Student: The target is a bacterial thioesterase, possibly just one domain of it, and the site is a helix with its neighbouring loops. The binder is a nanobody, numbered sequentially rather than by an antibody scheme.

Target: MSFTKTYTVKDEHIDVQNIMDGLYYPFYMEWCRHDFIREVLGFDFEEQAHKGVNMVLSEYSLKFVRSLKSGDEFTVSCELFGDAKGLPRLHFKQTITCKNKVMTTGMFTGTCISAGGRPYLPESILEKIAGQPVLE

Starting binder: DVQLVESGGGLVQPGGSLRLSCAASESISSIYFMAWYRQGPGEQRELVAVIFLGGDTQYADSVKGRFTISRDNAKNMVYLLMSNLRPEDTAVYYCNRGSNSPWGQGTQVTVSS

This is the structural model for those sequences.
């Protein structure tokens, strides 16, 4: 079962070439990923921040396949992978689809950082990642 | 299903030490993390220590500095070395690979003078 959210391209996100600016794709992906983190991983950003725990990205990459245009309705997916080297970090694979065509794919890598500045995965996240494949 | 057998519990005085062992029925060499949990009287099971496949460890604040988790992938064993034990450490201790995997019977640790 994949996690998905649906969005519509806003006119203010269109560039001078009349296509969605490449900088907004990770913006929509982040919106979807944050919902996934809250709804599926059970990680409340505000609650955890009060405990000194913050989820942060270390890197991401995007591959643009097809352009989105003003008014397009598209779906963003989010799938979680564990780390093949066994490091305490998370990989989120996300795909933007419009009219059953892949528009953009992305891989986002991150972890939680405790108040002491060390990588750390809260129990709710560990429980969810325990059932997920690892990213090779 | 991986079967897990915990052992090494017992009665110990405050300040004492115990080493818990967890024997797995199948290889744990590809399991992303192994963990120890504990359940005190009338309490919910809580996560105590985690060891990732890459060797990193995490501990609950209440046991940090006193407990050490380790794993021996070749022997399919996970260990919990407990030192400077306190009465509040009294619990049944379980190892697992996440709460959705079947639980073993656990091993009782009782810290009492």
């Amino acid at each position: 079962m994949s996690f998905t959210k649906t969005y519509t391209v806003k006119d203010e996100h269109i560039d001078v070439q009349n296509i969605m600016d490449g900088l907004y794709y990770p913006f929509y992906m982040e919106w979807c990923r944050h919902d996934f983190i809250r709804e599926v991983l059970g990680f409340d950003f505000e609650e955890q921040a009060h405990k000194g725990v913050n989820m942060v990205l270390s890197e991401y990459s995007l591959k643009f396949v097809r352009s989105l245009k003003s008014g397009d309705e598209f779906t963003v997916s989010c799938e979680l992978f564990g780390d093949a080297k066994g490091l305490p970090r998370l990989h989120f694979k996300q795909t933007i689809t419009c009219k059953n065509k892949v528009m953009t794919t992305g891989m986002f890598t991150g972890t939680c950082i405790s108040a002491g500045g060390r990588p750390y995965l809260p129990e709710s996240i560990l429980e969810k990642i325990a059932g997920q494949p690892v990213l090779e | 299903d991986v079967q897990l057998v915990e052992s090494g519990g017992g009665l110990v005085q405050p300040g004492g030490s115990l080493r818990l062992s967890c024997a797995a029925s199948e290889s744990i060499s590809s399991i992303y993390f192994m963990a120890w949990y504990r359940q005190g009287p009338g309490e919910q099971r809580e996560l105590v220590a985690v060891i990732f496949l890459g060797g990193d460890t995490q501990y609950a604040d209440s046991v940090k500095g006193r407990f050490t988790i380790s794993r021996d992938n070749a022997k399919n064993m996970v260990y919990l070395l407990m030192s400077n034990l306190r009465p509040e450490d009294t619990a049944v201790y379980y190892c697992n690979r996440g709460s959705n995997s079947p639980w073993g019977q656990g091993t009782q640790v009782t810290v009492s003078s």

How do they meet?

Tutor: All structures and outcomes here are predictions, so experiments might disagree. Binder Y32 and CDR2 lie against the target loop around G86, while binder F33, Y37 and S99 meet the helix carrying L126, E127 and A130.

Student: With G54M and S99T as the first step, does the binder become less sticky?

Tutor: Yes, it is predicted to be less sticky. In CDR2, M54 keeps the backbone hydrogen bond to target G86 and adds packing from K85 to L87. In CDR3, T99 still bonds to target E127. These contacts don't explain the decline.

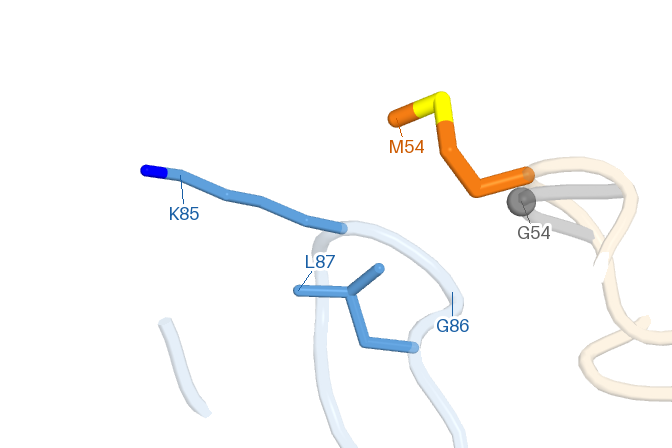
G54M beside K85, G86 and L87, with the old side chain gray, the new orange and target residues blue. Here and below, any dashes link polar atoms that lie close in one sampled model; the text goes by what most predictions agree on, which may be fewer bonds.

Student: Is D56F with S99A beneficial, detrimental or neutral?

Tutor: Beneficial, by prediction, and this becomes the current lead. F56 in CDR2 rests on target P88, whose nonpolar ring plausibly suits phenylalanine better than aspartate. A99 gives up serine's side-chain hydrogen bond to target E127, but keeps the backbone bond and touches A130. Either substitution could be responsible.

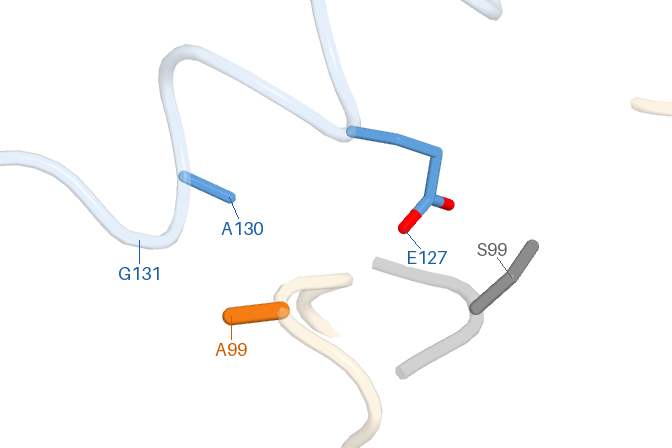
S99A near target E127, A130 and G131, with the old binder laid onto the new pose.

Student: Would Y32V with F56V raise or lower binding relative to the current lead?

Tutor: Lower it sharply, the predictions say. Y32 in CDR1 lies against target G86, L87 and I129 and hydrogen-bonds to the L87 backbone, whereas the short valine only grazes V134. V56 still meets target P88, so losing tyrosine is the likelier cause.

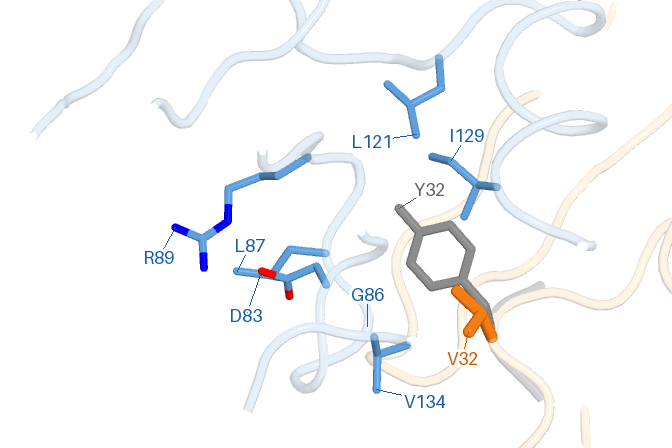
Y32V among target G86, L87, I129 and V134.

Student: Do F56L and A99L make the binder less sticky?

Tutor: Yes, modelled binding weakens. L56 stays on target P88 and L99 extends to G131, but binder Y32 trades packing on target L87 for A130. The missing ring at 56 or the extra bulk at 99 may be the cost.

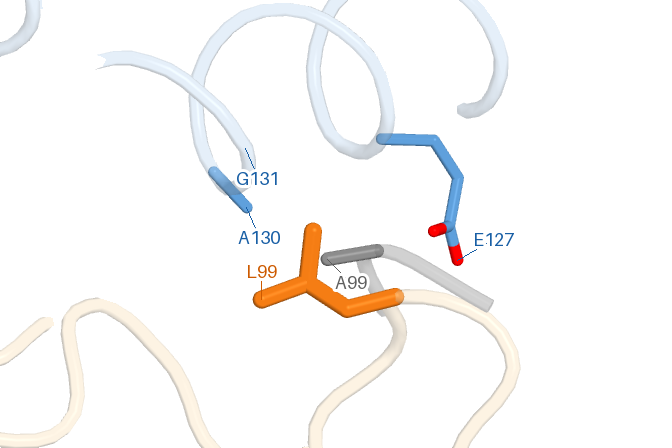
A99L beside target E127, A130 and G131.

Student: Which label fits Y32R, F33Y and G54Y together?

Tutor: Strongly detrimental, as computed. No reliable placement emerges for the binder, so the new contacts are unknown. The original residues meet both the target's G86 loop and its helix, and both attachments may suffer.

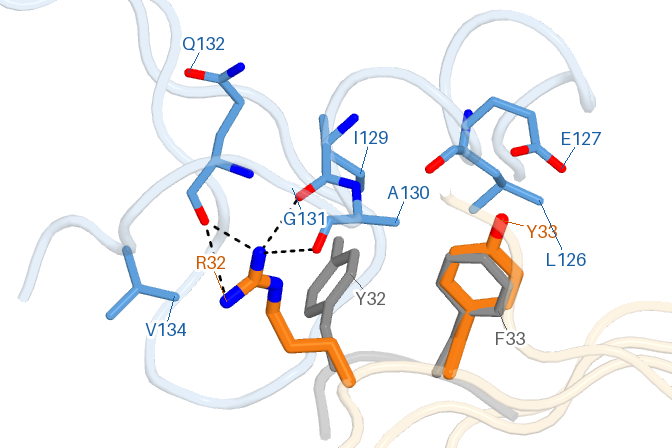
Y32R and F33Y with target L126, I129 and A130.

Student: Should F56D with S101G raise or lower binding?

Tutor: Lower it, by prediction. D56 still touches target P88, and binder position 101 makes no lasting contact either way. Binder Y32 regains contacts with target D83 and R89, while A99 leaves target A130. This suggests phenylalanine is useful at 56, though glycine might also loosen CDR3.

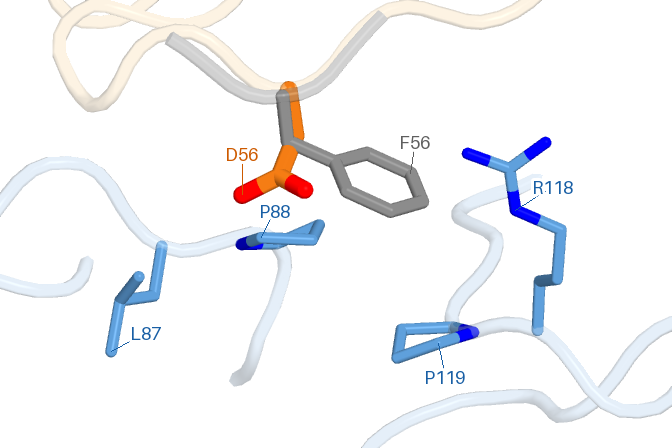
F56D near target P88, R118 and P119.

Student: Is the binder less sticky with F33R and G54A?

Tutor: Yes, far less in the model. R33 in CDR1 forms a salt bridge with target E127 but abandons the packing on L126 and A130. A54 retains the bond to target G86. A charge pair may be poor compensation for nonpolar contact, although losing glycine could also hurt.

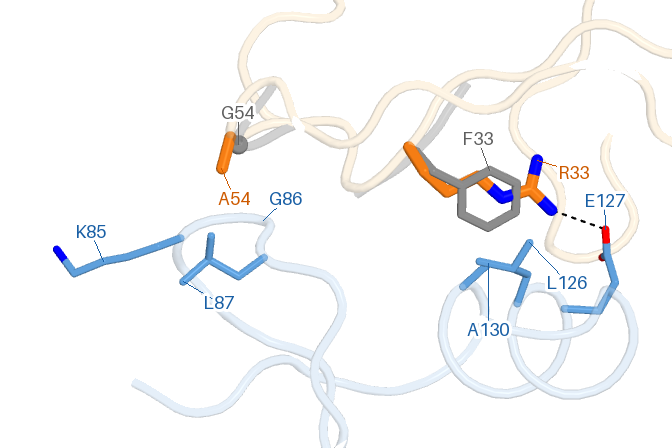
G54A and F33R with target G86, L126, E127 and A130.

Student: How would you label F33L with L53S?

Tutor: Beneficial in the predictions, so both join the current lead. L33 preserves the nonpolar contact with target L126 and A130, while S53 in CDR2 only skims G86, where leucine was packed. Binder A99 gains a backbone-to-backbone bond with target E127, perhaps reflecting better seating against the helix.

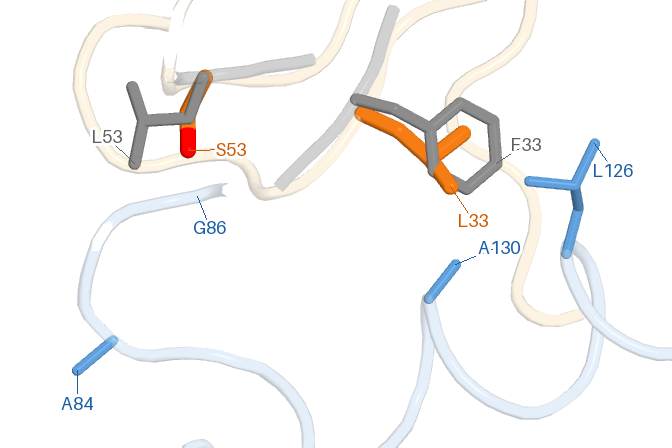
F33L and L53S with target G86, L126 and A130.

Student: Which way would Y32D, F52G and G54F move binding?

Tutor: Far down, as modelled, with no dependable pose. Glycine removes the CDR2 ring that covers target P88, L121 and L126, and aspartate lacks tyrosine's reach. Lost packing is a plausible cause.

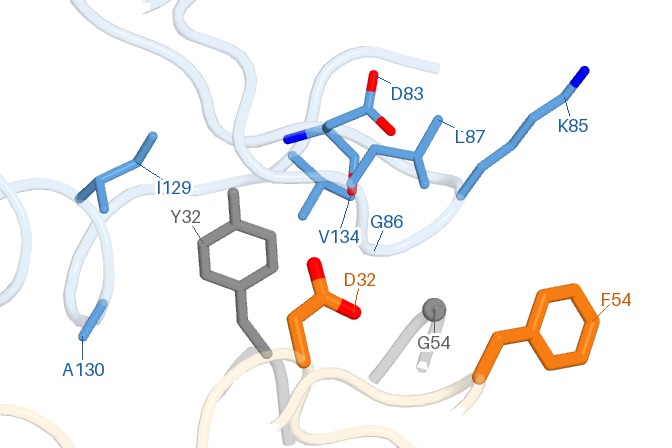
Y32D and G54F laid onto the earlier design's pose, near target D83, G86 and L87.

Student: Does stickiness drop with Y32A and F56Q?

Tutor: Yes, a large drop is expected. Like valine, A32 loses tyrosine's contacts and merely brushes target V134. In the current lead F56 spans target P88, R118 and P119, but glutamine keeps only P88.

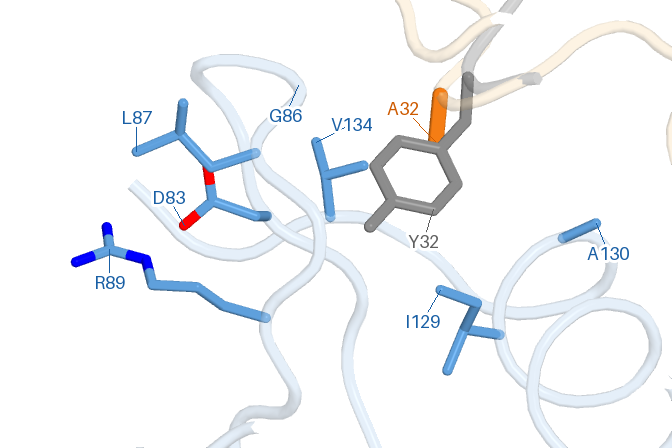
Y32A among target G86, L87, I129 and V134.

Student: Is F52Y with G98K beneficial, detrimental or neutral?

Tutor: Highly detrimental, by prediction. Y52 adds contact with target L87, and K98 in CDR3 reaches L126 and forms a salt bridge with E127. However, binder R97 and A99 lose hydrogen bonds to the helix backbone. Placing polar groups against nonpolar target residues may also cost more than it returns.

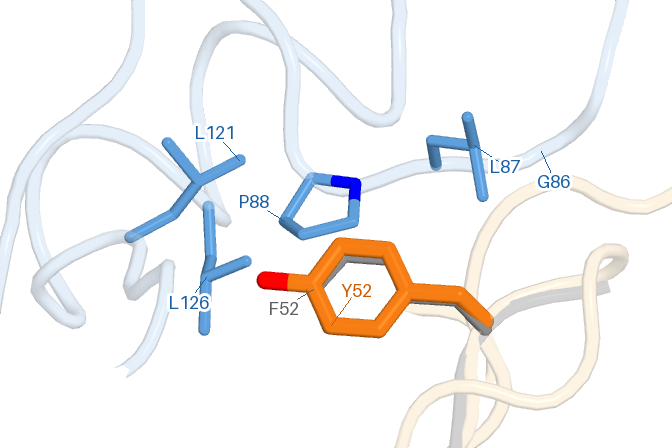
F52Y against target L87, P88, L121 and L126.

Student: Would Y32W with S53D raise or lower binding?

Tutor: Lower it greatly, as computed. W32 keeps tyrosine's partners and adds target D83, while D53 hardly meets G86. Yet binder L33 leaves target L126, and binder R97 and A99 lose bonds to the helix backbone. The larger ring may shift the binder, though aspartate could contribute.

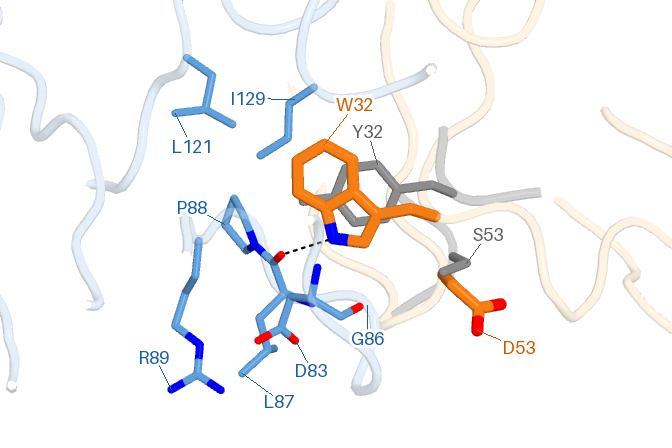
Y32W and S53D near target D83, G86, L87 and I129.

Student: Do S53L and A99S leave the binder less sticky?

Tutor: Yes, restoring these starting residues weakens predicted binding. Position 53 stays marginal at target G86. S99 touches target A130 but no longer bonds to E127, and binder R97 loses its bond to A130, suggesting a looser hold on the helix.

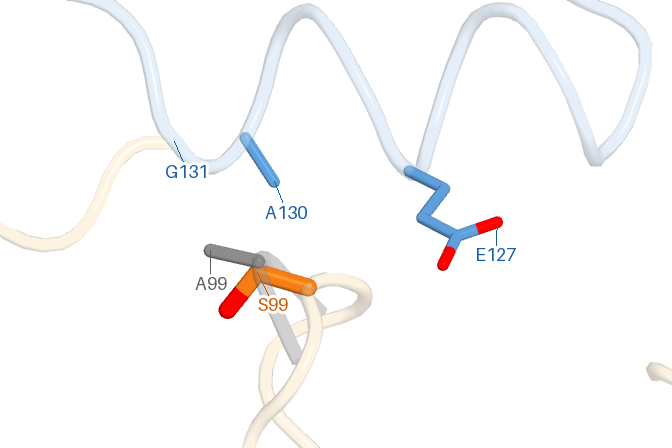
A99S beside target E127, A130 and G131.

Student: What label goes with F52Q, F56L and Q58R?

Tutor: Severely detrimental in the model, which finds no trustworthy pose. This step removes the aromatic rings around target P88 and replaces binder Q58, which lies on target Y120 and bonds to the L121 backbone. Their effects can't be separated.

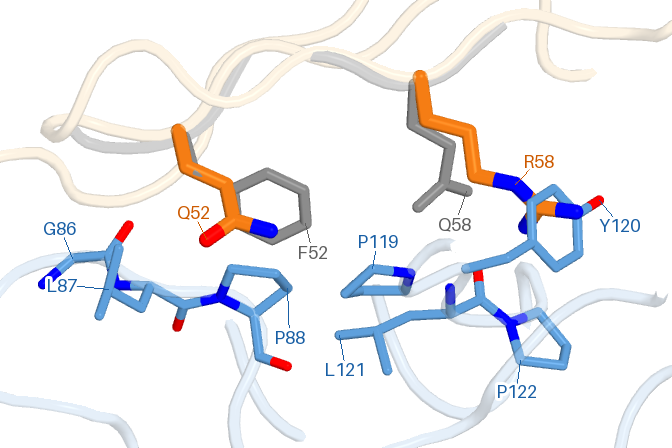
Q58R and F52Q laid onto the earlier design's pose, near target P88, Y120 and L121.

Student: Does binding rise or fall with L33F, S53T and A99V?

Tutor: It is expected to fall. Positions 33 and 53 keep their partners, but V99 rests on target E127 without alanine's hydrogen bonds or its A130 contact. A branched side chain may fit poorly so near the helix.

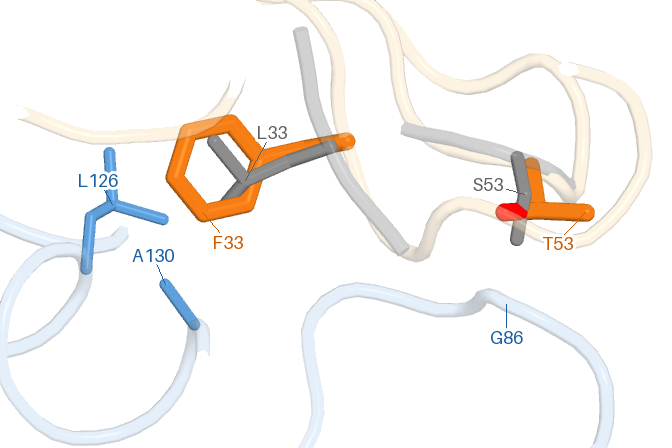
L33F and S53T with target G86, L126 and A130.

Student: With S29A, F52W and G98L, does the binder become less sticky?

Tutor: No, it is predicted to be stickier, and becomes the current lead. W52 keeps phenylalanine's contacts and adds target G86 and L87. L98 settles on target L126 and E127, which glycine scarcely reaches, while position 29 in CDR1 stays off the interface. Given the earlier result with Y52 and K98, added bulk here seems to help when it is largely nonpolar, though no substitution is isolated.

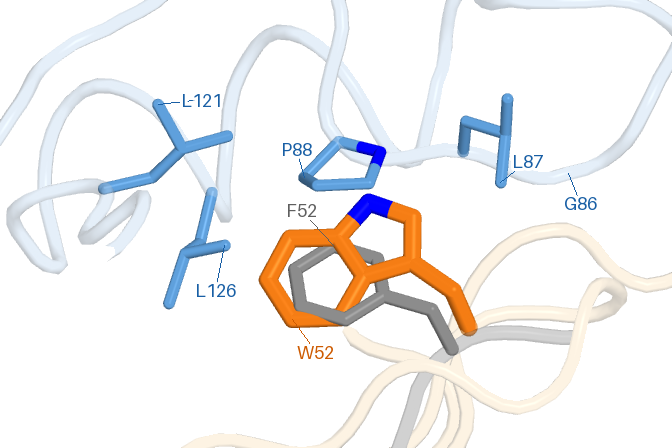
F52W against target G86, L87, P88, L121 and L126.

Student: How would you classify Y32I, V50A and G54P?

Tutor: Very detrimental, by prediction, and the pose is unresolved. Isoleucine cannot supply Y32's hydrogen bonds, now to the backbones of target D83 and L87, and proline may distort the turn that bonds to G86. V50 in CDR2 has little contact left to lose.

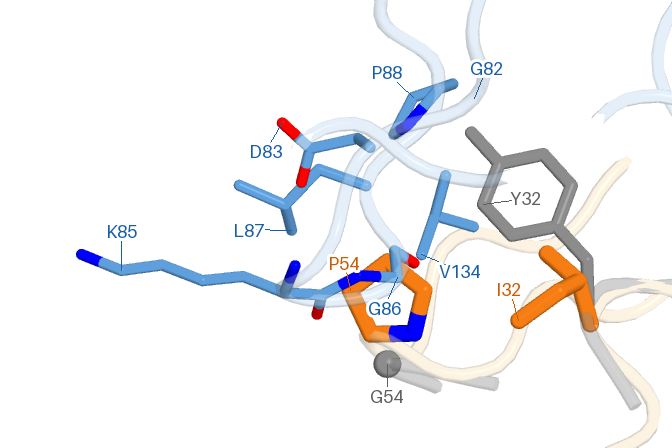
Y32I and G54P laid onto the earlier design's pose, near target D83, G86 and L87.

Student: Would Y32W with A99S raise or lower binding?

Tutor: Lower it markedly, as modelled. W32 retains most of the packing but loses the bonds to target D83 and L87, and S99 loses the bond to E127. Packing alone apparently can't replace them.

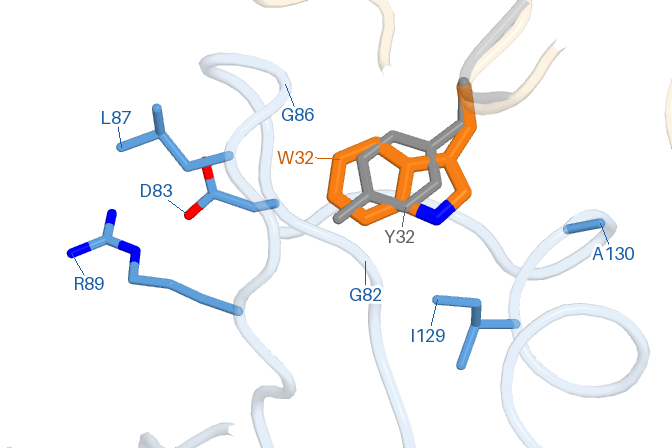
Y32W among target G82, D83, G86, L87 and I129.

Student: Which design comes out best?

Tutor: The one carrying S29A, F33L, F52W, L53S, D56F, G98L and S99A. It is predicted to bind far better than the start, with a confidently modelled interface.

Its sequence is: DVQLVESGGGLVQPGGSLRLSCAASESIASIYLMAWYRQGPGEQRELVAVIWSGGFTQYADSVKGRFTISRDNAKNMVYLLMSNLRPEDTAVYYCNRLANSPWGQGTQVTVSS

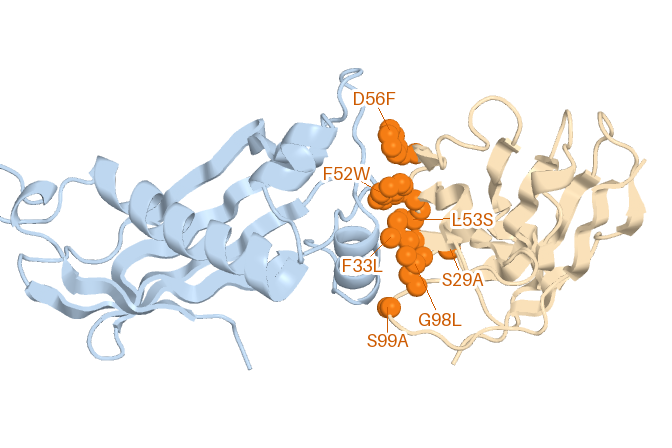
The final complex, with the target pale blue, the binder pale orange and side chains that differ from the start as orange spheres.

Student: So what does this target want from a binder?

Tutor: The predictions favor nonpolar packing anchored by hydrogen bonds to the target's backbone. Toward the loops, that means binder tyrosine at 32, glycine at 54 and glutamine at 58 for the bonds, with tryptophan at 52 and phenylalanine at 56 around target P88. Toward the helix, they favor leucines at 33 and 98 over target L126 and a small alanine at 99, while the untested framework Y37 bonds to target E127.

They disfavor replacing binder Y32, stripping the rings from 52 or 56, enlarging 99, and placing positive charges at 33 or 98, even when those pair with target E127. Because the substitutions come in groups, each preference remains an inference.